The surface this binder covers on its target, a DZANK-type domain-containing protein, is made of loops, where exposed backbone lies among aromatic and charged side chains. The binder is a helical minibinder of 89 residues. Every structure and binding effect described here is predicted by computation, not measured.

Target sequence: MATYKQPCHHCSTYIESDARFCPECGSYSPFGYSCPTCLSAIKKGWSLCAGCGRSLIITCPNCGQESFVQEKCQACGVSLMRRCENSRCRELQFFENTKCTACGKKIKK

Starting binder: NHNSPAAKALRARNRIYRFMSQIRMVYRLIKMARREKSPGRKALIAMYKKDLREMIAILKKLAAKTKDKELKKEVKEFVKEKKKVLFEQ

At the start, binder helix 1 follows the target loop from Pro23 to Tyr28. Binder Arg15 hydrogen-bonds to the backbone of target Pro23 and Glu24 and forms a salt bridge with the latter, while binder Met25, Val26 and Leu29 gather around target Tyr28. Helix 2 also meets that tyrosine, along with target Arg20, Phe21 and Pro23.

Step 1 makes two binder changes, p.Phe19Tyr and p.Asp51Glu. Phe19, in helix 1, lies against target Pro23 through Gly26. Asp51, in helix 2, forms a salt bridge with target Arg20 and a hydrogen bond with target Tyr28. The variant ranks far lower than the start and is dropped. It has no reliable pose, so I can only infer that the added hydroxyl, the longer acid or both fit poorly.

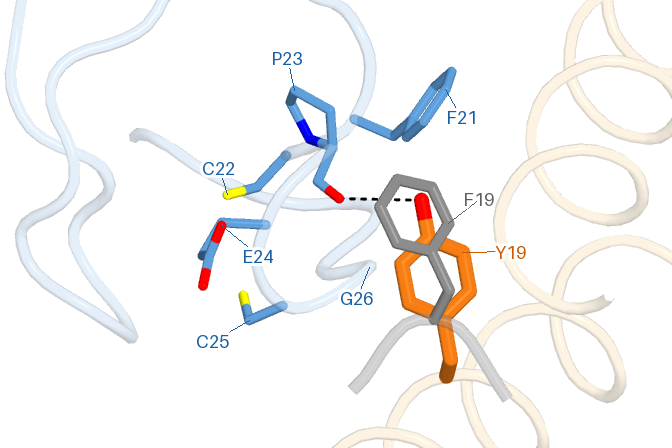
The p.Phe19Tyr change, with the old side chain in gray, the new one in orange and target Phe21 through Gly26 in blue. Dashes in these pictures mark polar contacts in a single prediction; the description keeps to bonds found in a majority of the models.

Step 2 tries p.Met32Gln in helix 1 and p.Val85Ile in helix 3, where neither old residue keeps contact with the target. It ranks about level with the start, which stays the best design so far. The pose shifts, but the new residues are also out of steady contact, probably explaining the indifference.

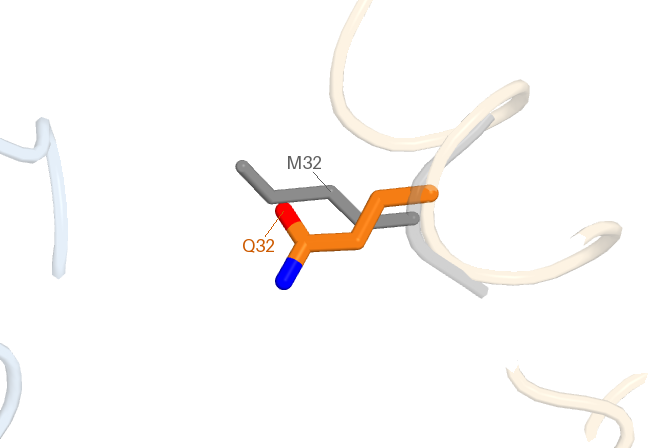
The p.Met32Gln change, with the old binder overlaid on the new pose and no target residue near enough to draw.

Step 3 combines p.Phe19Tyr with p.Asp51Thr, again altering the ring on target Pro23 through Gly26 and the acid that holds target Arg20 and Tyr28. This pair ranks far lower, so the start stands. No dependable pose emerges. Threonine cannot make the salt bridge, but Tyr19 is shared with step 1 and could account for both results.

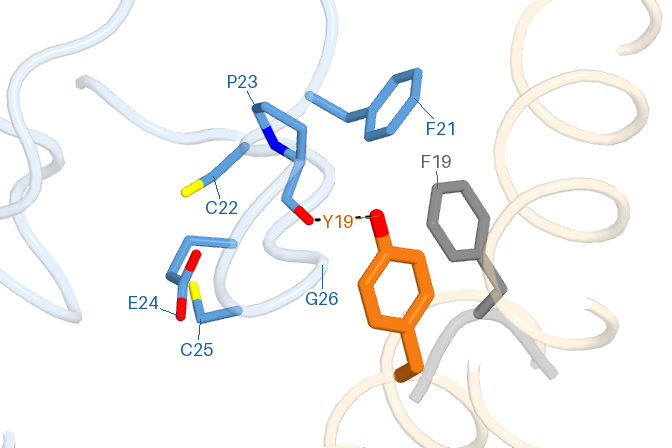
The p.Phe19Tyr change beside target Phe21 through Gly26.

Step 4 brings p.Ser21Arg and p.Met25Tyr to helix 1. Ser21 has no steady partner, and Met25 rests on target Tyr28. The result ranks higher and becomes the best design so far. In a shifted pose, Arg21 reaches target Leu39 and Thr101, while Tyr25 keeps target Tyr28 and adds Leu39 and Ser40. The wider footprint probably helps, though neither change can be credited alone.

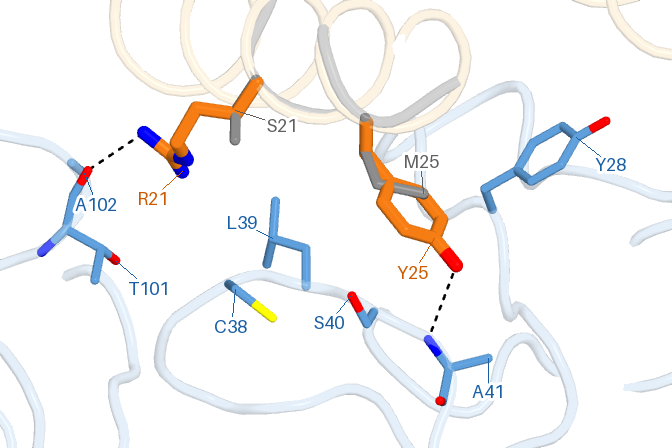
The p.Met25Tyr and p.Ser21Arg changes near target Tyr28, Leu39, Ser40 and Thr101, with the old binder overlaid on the new pose.

Step 5 applies p.Arg21Val and p.Gln22Gly. Arg21 touches target Leu39 and Thr101, and its neighbor Gln22 lies on target Gly26 and Ser27 while hydrogen-bonding to the backbone of Tyr28. Ranking lower, the variant is set aside. Val21 finds target Cys38 and Leu39, but Gly22 only grazes Gly26. Glycine gives up the hydrogen bond and tends to weaken helices, either of which could contribute.

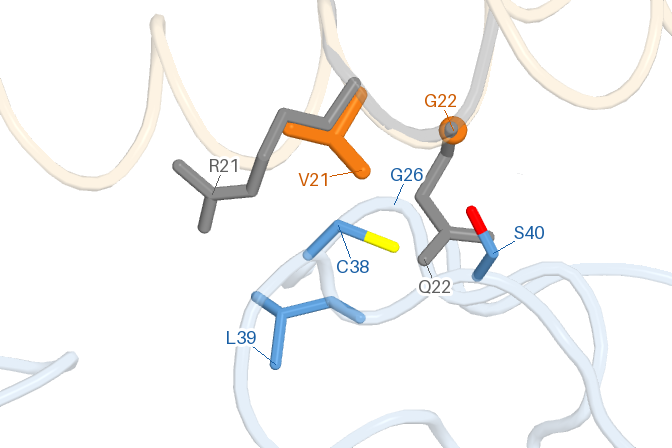
The p.Arg21Val and p.Gln22Gly changes near target Gly26, Cys38 and Leu39, with the old binder overlaid on the new pose.

Step 6 introduces p.Arg18His and p.Phe19Val in helix 1. In the current pose Arg18 makes a salt bridge with target Glu91, and Phe19 still covers target Pro23 through Gly26. The design ranks far lower and is discarded. It yields no trustworthy pose. Plausibly, the shorter, mostly neutral histidine cannot sustain the salt bridge, or valine covers too little of the loop.

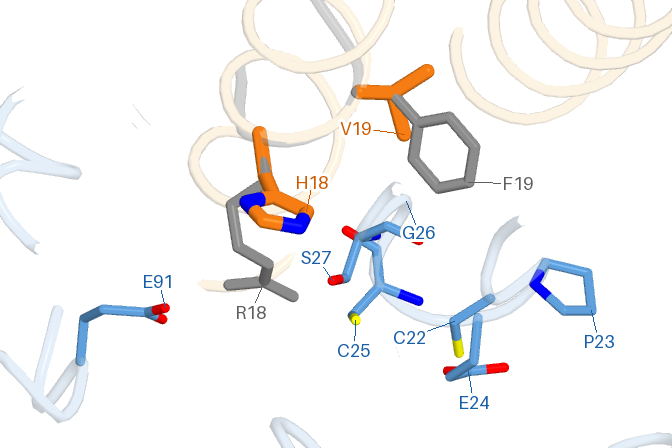
The p.Phe19Val and p.Arg18His changes near target Cys22 through Ser27 and Glu91, with the variant placed on the earlier design's pose.

Step 7 pairs p.Val26His with p.Asp51Glu. Val26 and Asp51 meet target Tyr28 from different helices, with Asp51 also engaging target Arg20. Against the best design so far it ranks far lower, and neither change is kept. The binder cannot be placed with confidence. Both replacements are larger, so crowding around the tyrosine is a reasonable guess.

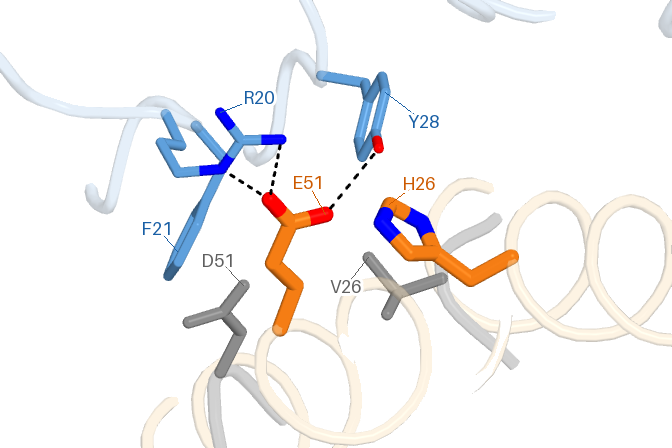
The p.Asp51Glu and p.Val26His changes around target Arg20, Phe21 and Tyr28.

Step 8 makes p.Arg21Thr and p.Arg34Gln in helix 1. Arg21 leans on target Leu39 and Thr101, whereas Arg34 has no lasting target contact. This version ranks higher, and both changes carry forward. Thr21 only brushes target Leu39, Thr101 and Ala102, and Gln34 stays off the interface. The contacts do not explain the gain.

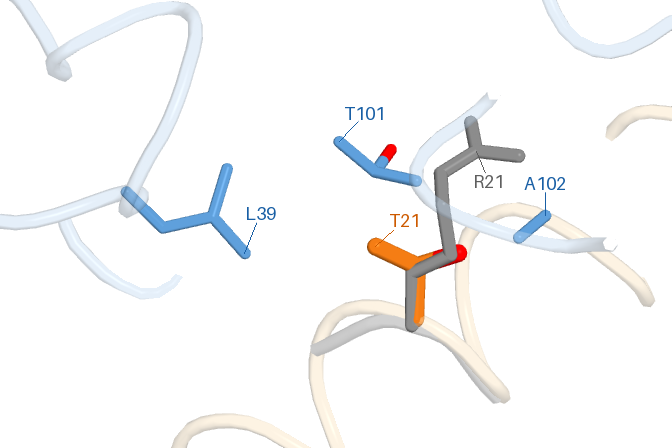
The p.Arg21Thr change near target Leu39, Thr101 and Ala102, with the old binder overlaid on the new pose.

Step 9 tests p.Phe19Leu and p.Val26Trp, replacing the ring over target Pro23 through Gly26 and the small side chain against target Tyr28. The combination ranks far lower and is left behind. With no convincing pose to inspect, my reading is that leucine lacks the flat face the loop suits, that tryptophan is too bulky beside the tyrosine, or both.

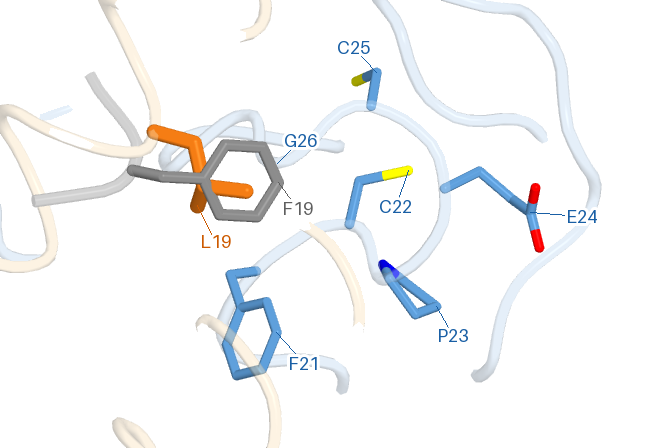
The p.Phe19Leu change beside target Phe21 through Gly26.

Step 10 consists of p.Leu29Asp in helix 1 and p.Met55Val in helix 2. Both old residues touch target Tyr28, and Met55 also meets target Phe21. It ranks far lower, leaving the best design so far unchanged. No reliable pose is found. Aspartate would put a charge into a hydrophobic contact, and valine may be too short to span the two rings.

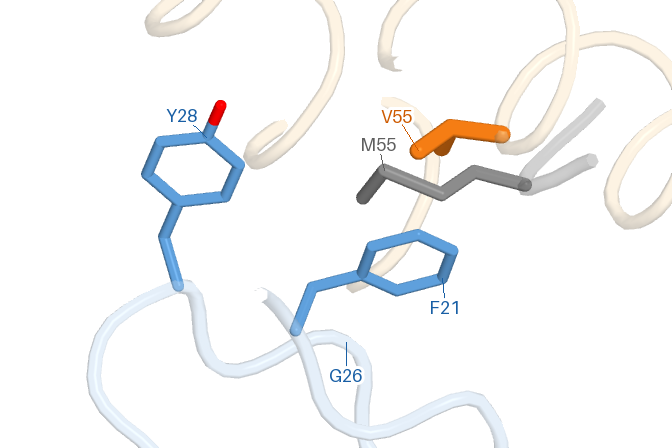
The p.Met55Val change near target Phe21, Gly26 and Tyr28.

Step 11 puts p.Asn14Arg and p.Thr21Pro into helix 1. Asn14 sits against target Arg90, and Thr21 skims target Leu39, Thr101 and Ala102. The variant ranks higher and takes over as the best design so far. Arg14 only just reaches target Glu91, while Pro21 settles on Thr101 and Ala102. Elsewhere, binder Arg24 gains a hydrogen bond to the backbone of target Thr101, binder Asp51 picks up target Phe21, and binder Leu10 leaves target Arg90. Proline usually disrupts a helix, but here it may seat this one more snugly. The arginine could also contribute.

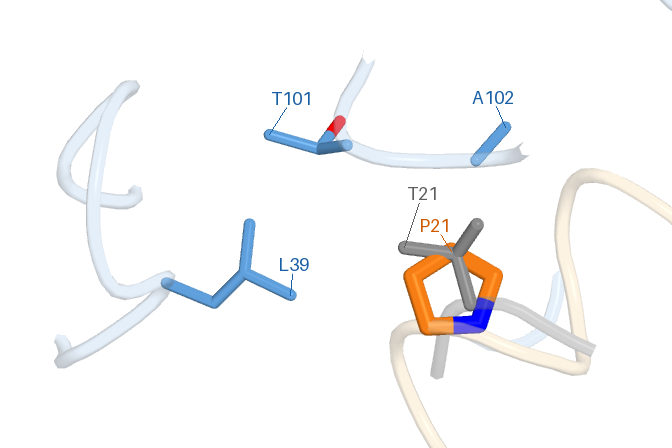
The p.Thr21Pro change next to target Leu39, Thr101 and Ala102.

Step 12 tries p.Tyr17Arg and p.Phe87Lys. Tyr17, in helix 1, spreads over target Arg88, Cys89, Glu91, Ala102 and Cys103, while Phe87, in helix 3, has no steady target partner. The ranking is essentially unchanged, and the pair is not adopted. Lys87 stays out of contact. Arg17 keeps most of the tyrosine's partners, which may make up for placing its positive charge near target Arg88.

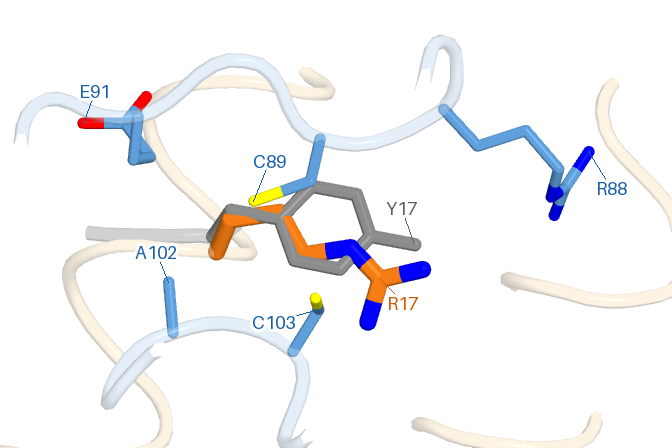
The p.Tyr17Arg change among target Arg88, Cys89, Glu91, Ala102 and Cys103.

Step 13 alters helix 1 with p.Arg14His and p.Arg28Tyr. Arg14 lightly touches target Glu91, and Arg28 hydrogen-bonds to the backbone of target Cys38. The design ranks lower and is not kept. His14 gains a hydrogen bond to Glu91, but the binder's new Tyr28 holds no steady contact. Losing the backbone bond may cost more than the histidine returns.

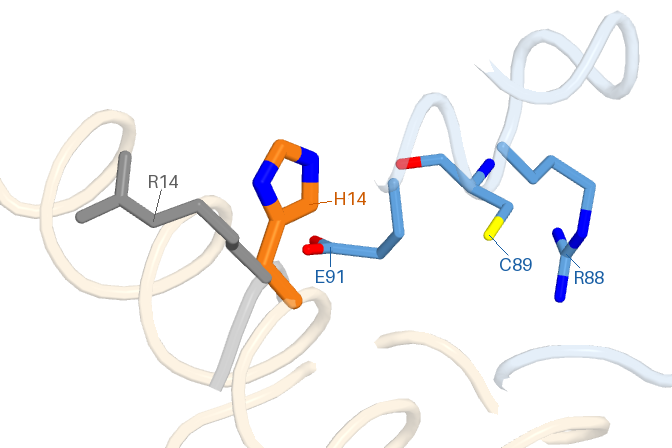
The p.Arg14His change near target Arg88, Cys89 and Glu91.

Step 14 joins p.Gln22Gly to p.Phe87Lys. Gln22 lies along target Gly26 and Ser27 and bonds to the backbone of target Tyr28, while Phe87 is off the interface. This one ranks lower and is dropped. Gly22 hardly meets target Gly26, and Lys87 finds no partner. Binder Arg18 and Arg24 gain hydrogen bonds to the backbone of target His10 and Ala102, respectively, and binder Met55 reaches Gly26, apparently without compensating. Since Lys87 is tolerated in step 12 and Gly22 also appears in step 5, losing the glutamine is the likelier cause.

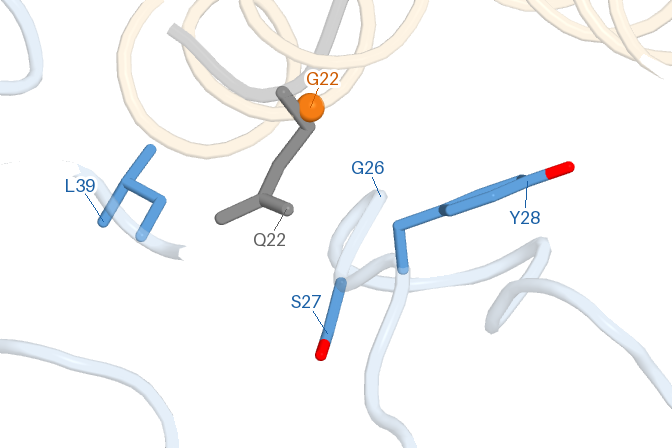
The p.Gln22Gly change beside target Gly26, Ser27, Tyr28 and Leu39.

Step 15 combines p.Tyr17Arg with p.Pro21Arg. Tyr17 covers the target patch that includes Cys89 and Cys103, and Pro21 rests on target Thr101 and Ala102. Together they rank lower, so both old residues stay. Arg21 touches target Leu39 and Thr101, but Arg17 loses its packing and is left near the like charge of target Arg88. Binder Arg13 and Arg24 lose their bonds to the backbone of target Arg88 and Thr101, and binder Asp51 leaves target Phe21. Arg17 does pack alongside Pro21 in step 12, which suggests that proline helps seat this region.

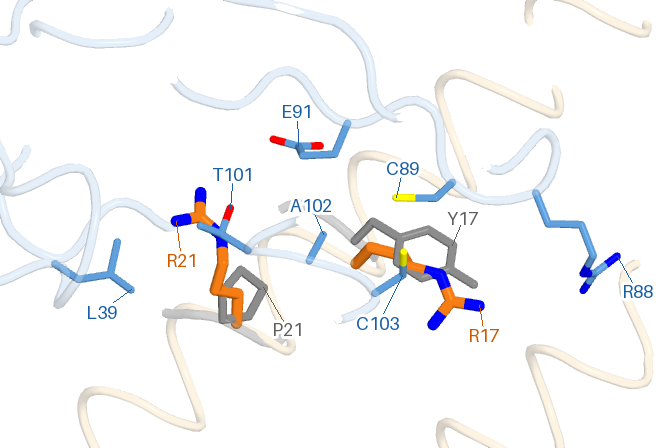
The p.Tyr17Arg and p.Pro21Arg changes near target Leu39, Arg88, Cys89, Glu91 and Thr101 through Cys103.

Step 16 makes p.Pro39Ala in a binder loop and p.Leu44Lys in helix 2, neither position being in steady contact with the target. The variant ranks about the same, and the best design so far is retained. Ala39 and Lys44 also stay clear, which is presumably why they matter little.

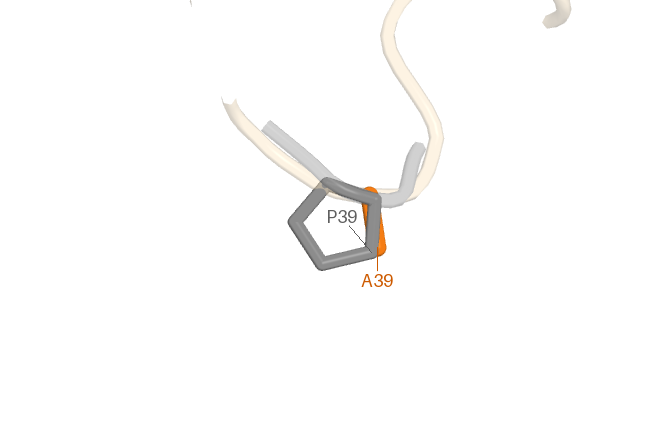
The p.Pro39Ala change, with no target residue near enough to draw.

Step 17 introduces p.Asp51Asn and p.Asp68Gly. Asp51 touches target Arg20, Phe21 and Tyr28, with a salt bridge to Arg20, and Asp68, in a binder loop, forms another with target Arg88. The result ranks lower and is not carried forward. Asn51 preserves the packing and the hydrogen bond to Tyr28, but Gly68 has no steady contact and both salt bridges are gone. That loss probably outweighs any relief from binder Lys50 no longer sitting close to target Arg20, though the two changes cannot be separated.

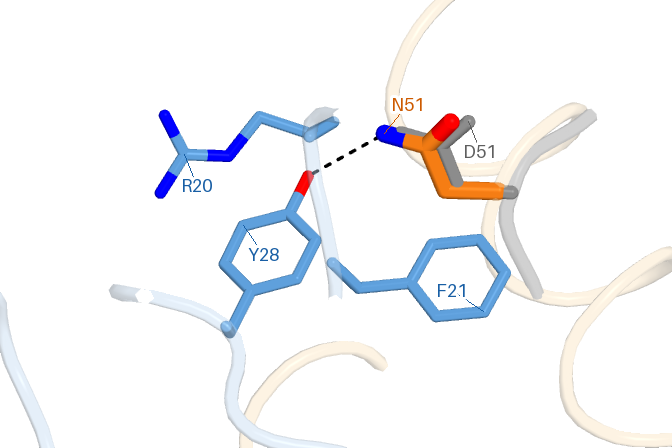
The p.Asp51Asn change beside target Arg20, Phe21 and Tyr28.

The best design overall comes from step 11 and differs from the start by p.Asn14Arg, p.Ser21Pro, p.Met25Tyr and p.Arg34Gln. It ranks far higher than the start, and its interface is predicted with confidence.

Final binder: NHNSPAAKALRARRRIYRFMPQIRYVYRLIKMAQREKSPGRKALIAMYKKDLREMIAILKKLAAKTKDKELKKEVKEFVKEKKKVLFEQ

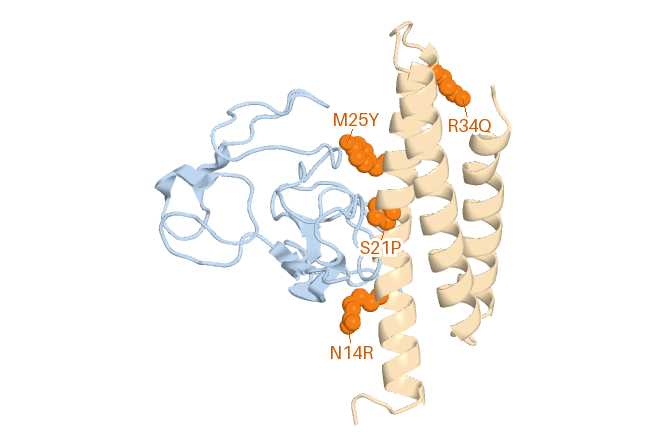
The whole final complex, with the target in pale blue, the binder in pale orange and side chains that differ from the start as orange spheres.

For this target, the predictions favor a close fit to the loop from Arg20 to Tyr28. On the binder, that means phenylalanine at 19 over the loop, Arg15 and Gln22 bonding to its backbone, and hydrophobic Val26, Leu29 and Met55 around target Tyr28. Binder position 51 appears to suit a short acid that can engage target Arg20 and Tyr28 together.

They also favor extending onto the neighboring loops, with binder Tyr25 reaching target Leu39 and Ser40, a compact Pro21 against target Thr101 and Ala102, and a large side chain such as tyrosine at 17. Binder Arg13, Arg24 and Arg28 supply hydrogen bonds to target backbone, while binder Arg18 pairs with target Glu91, and binder Asp68 and Glu70 with target Arg88.

Because the changes come in pairs, individual preferences remain inferences. With that caveat, the predictions argue against replacing binder Phe19, adding bulk at 26 or 51, putting a charge at 29, shortening 55, placing glycine at 22, or giving up Arg28 or the acids that face target arginines.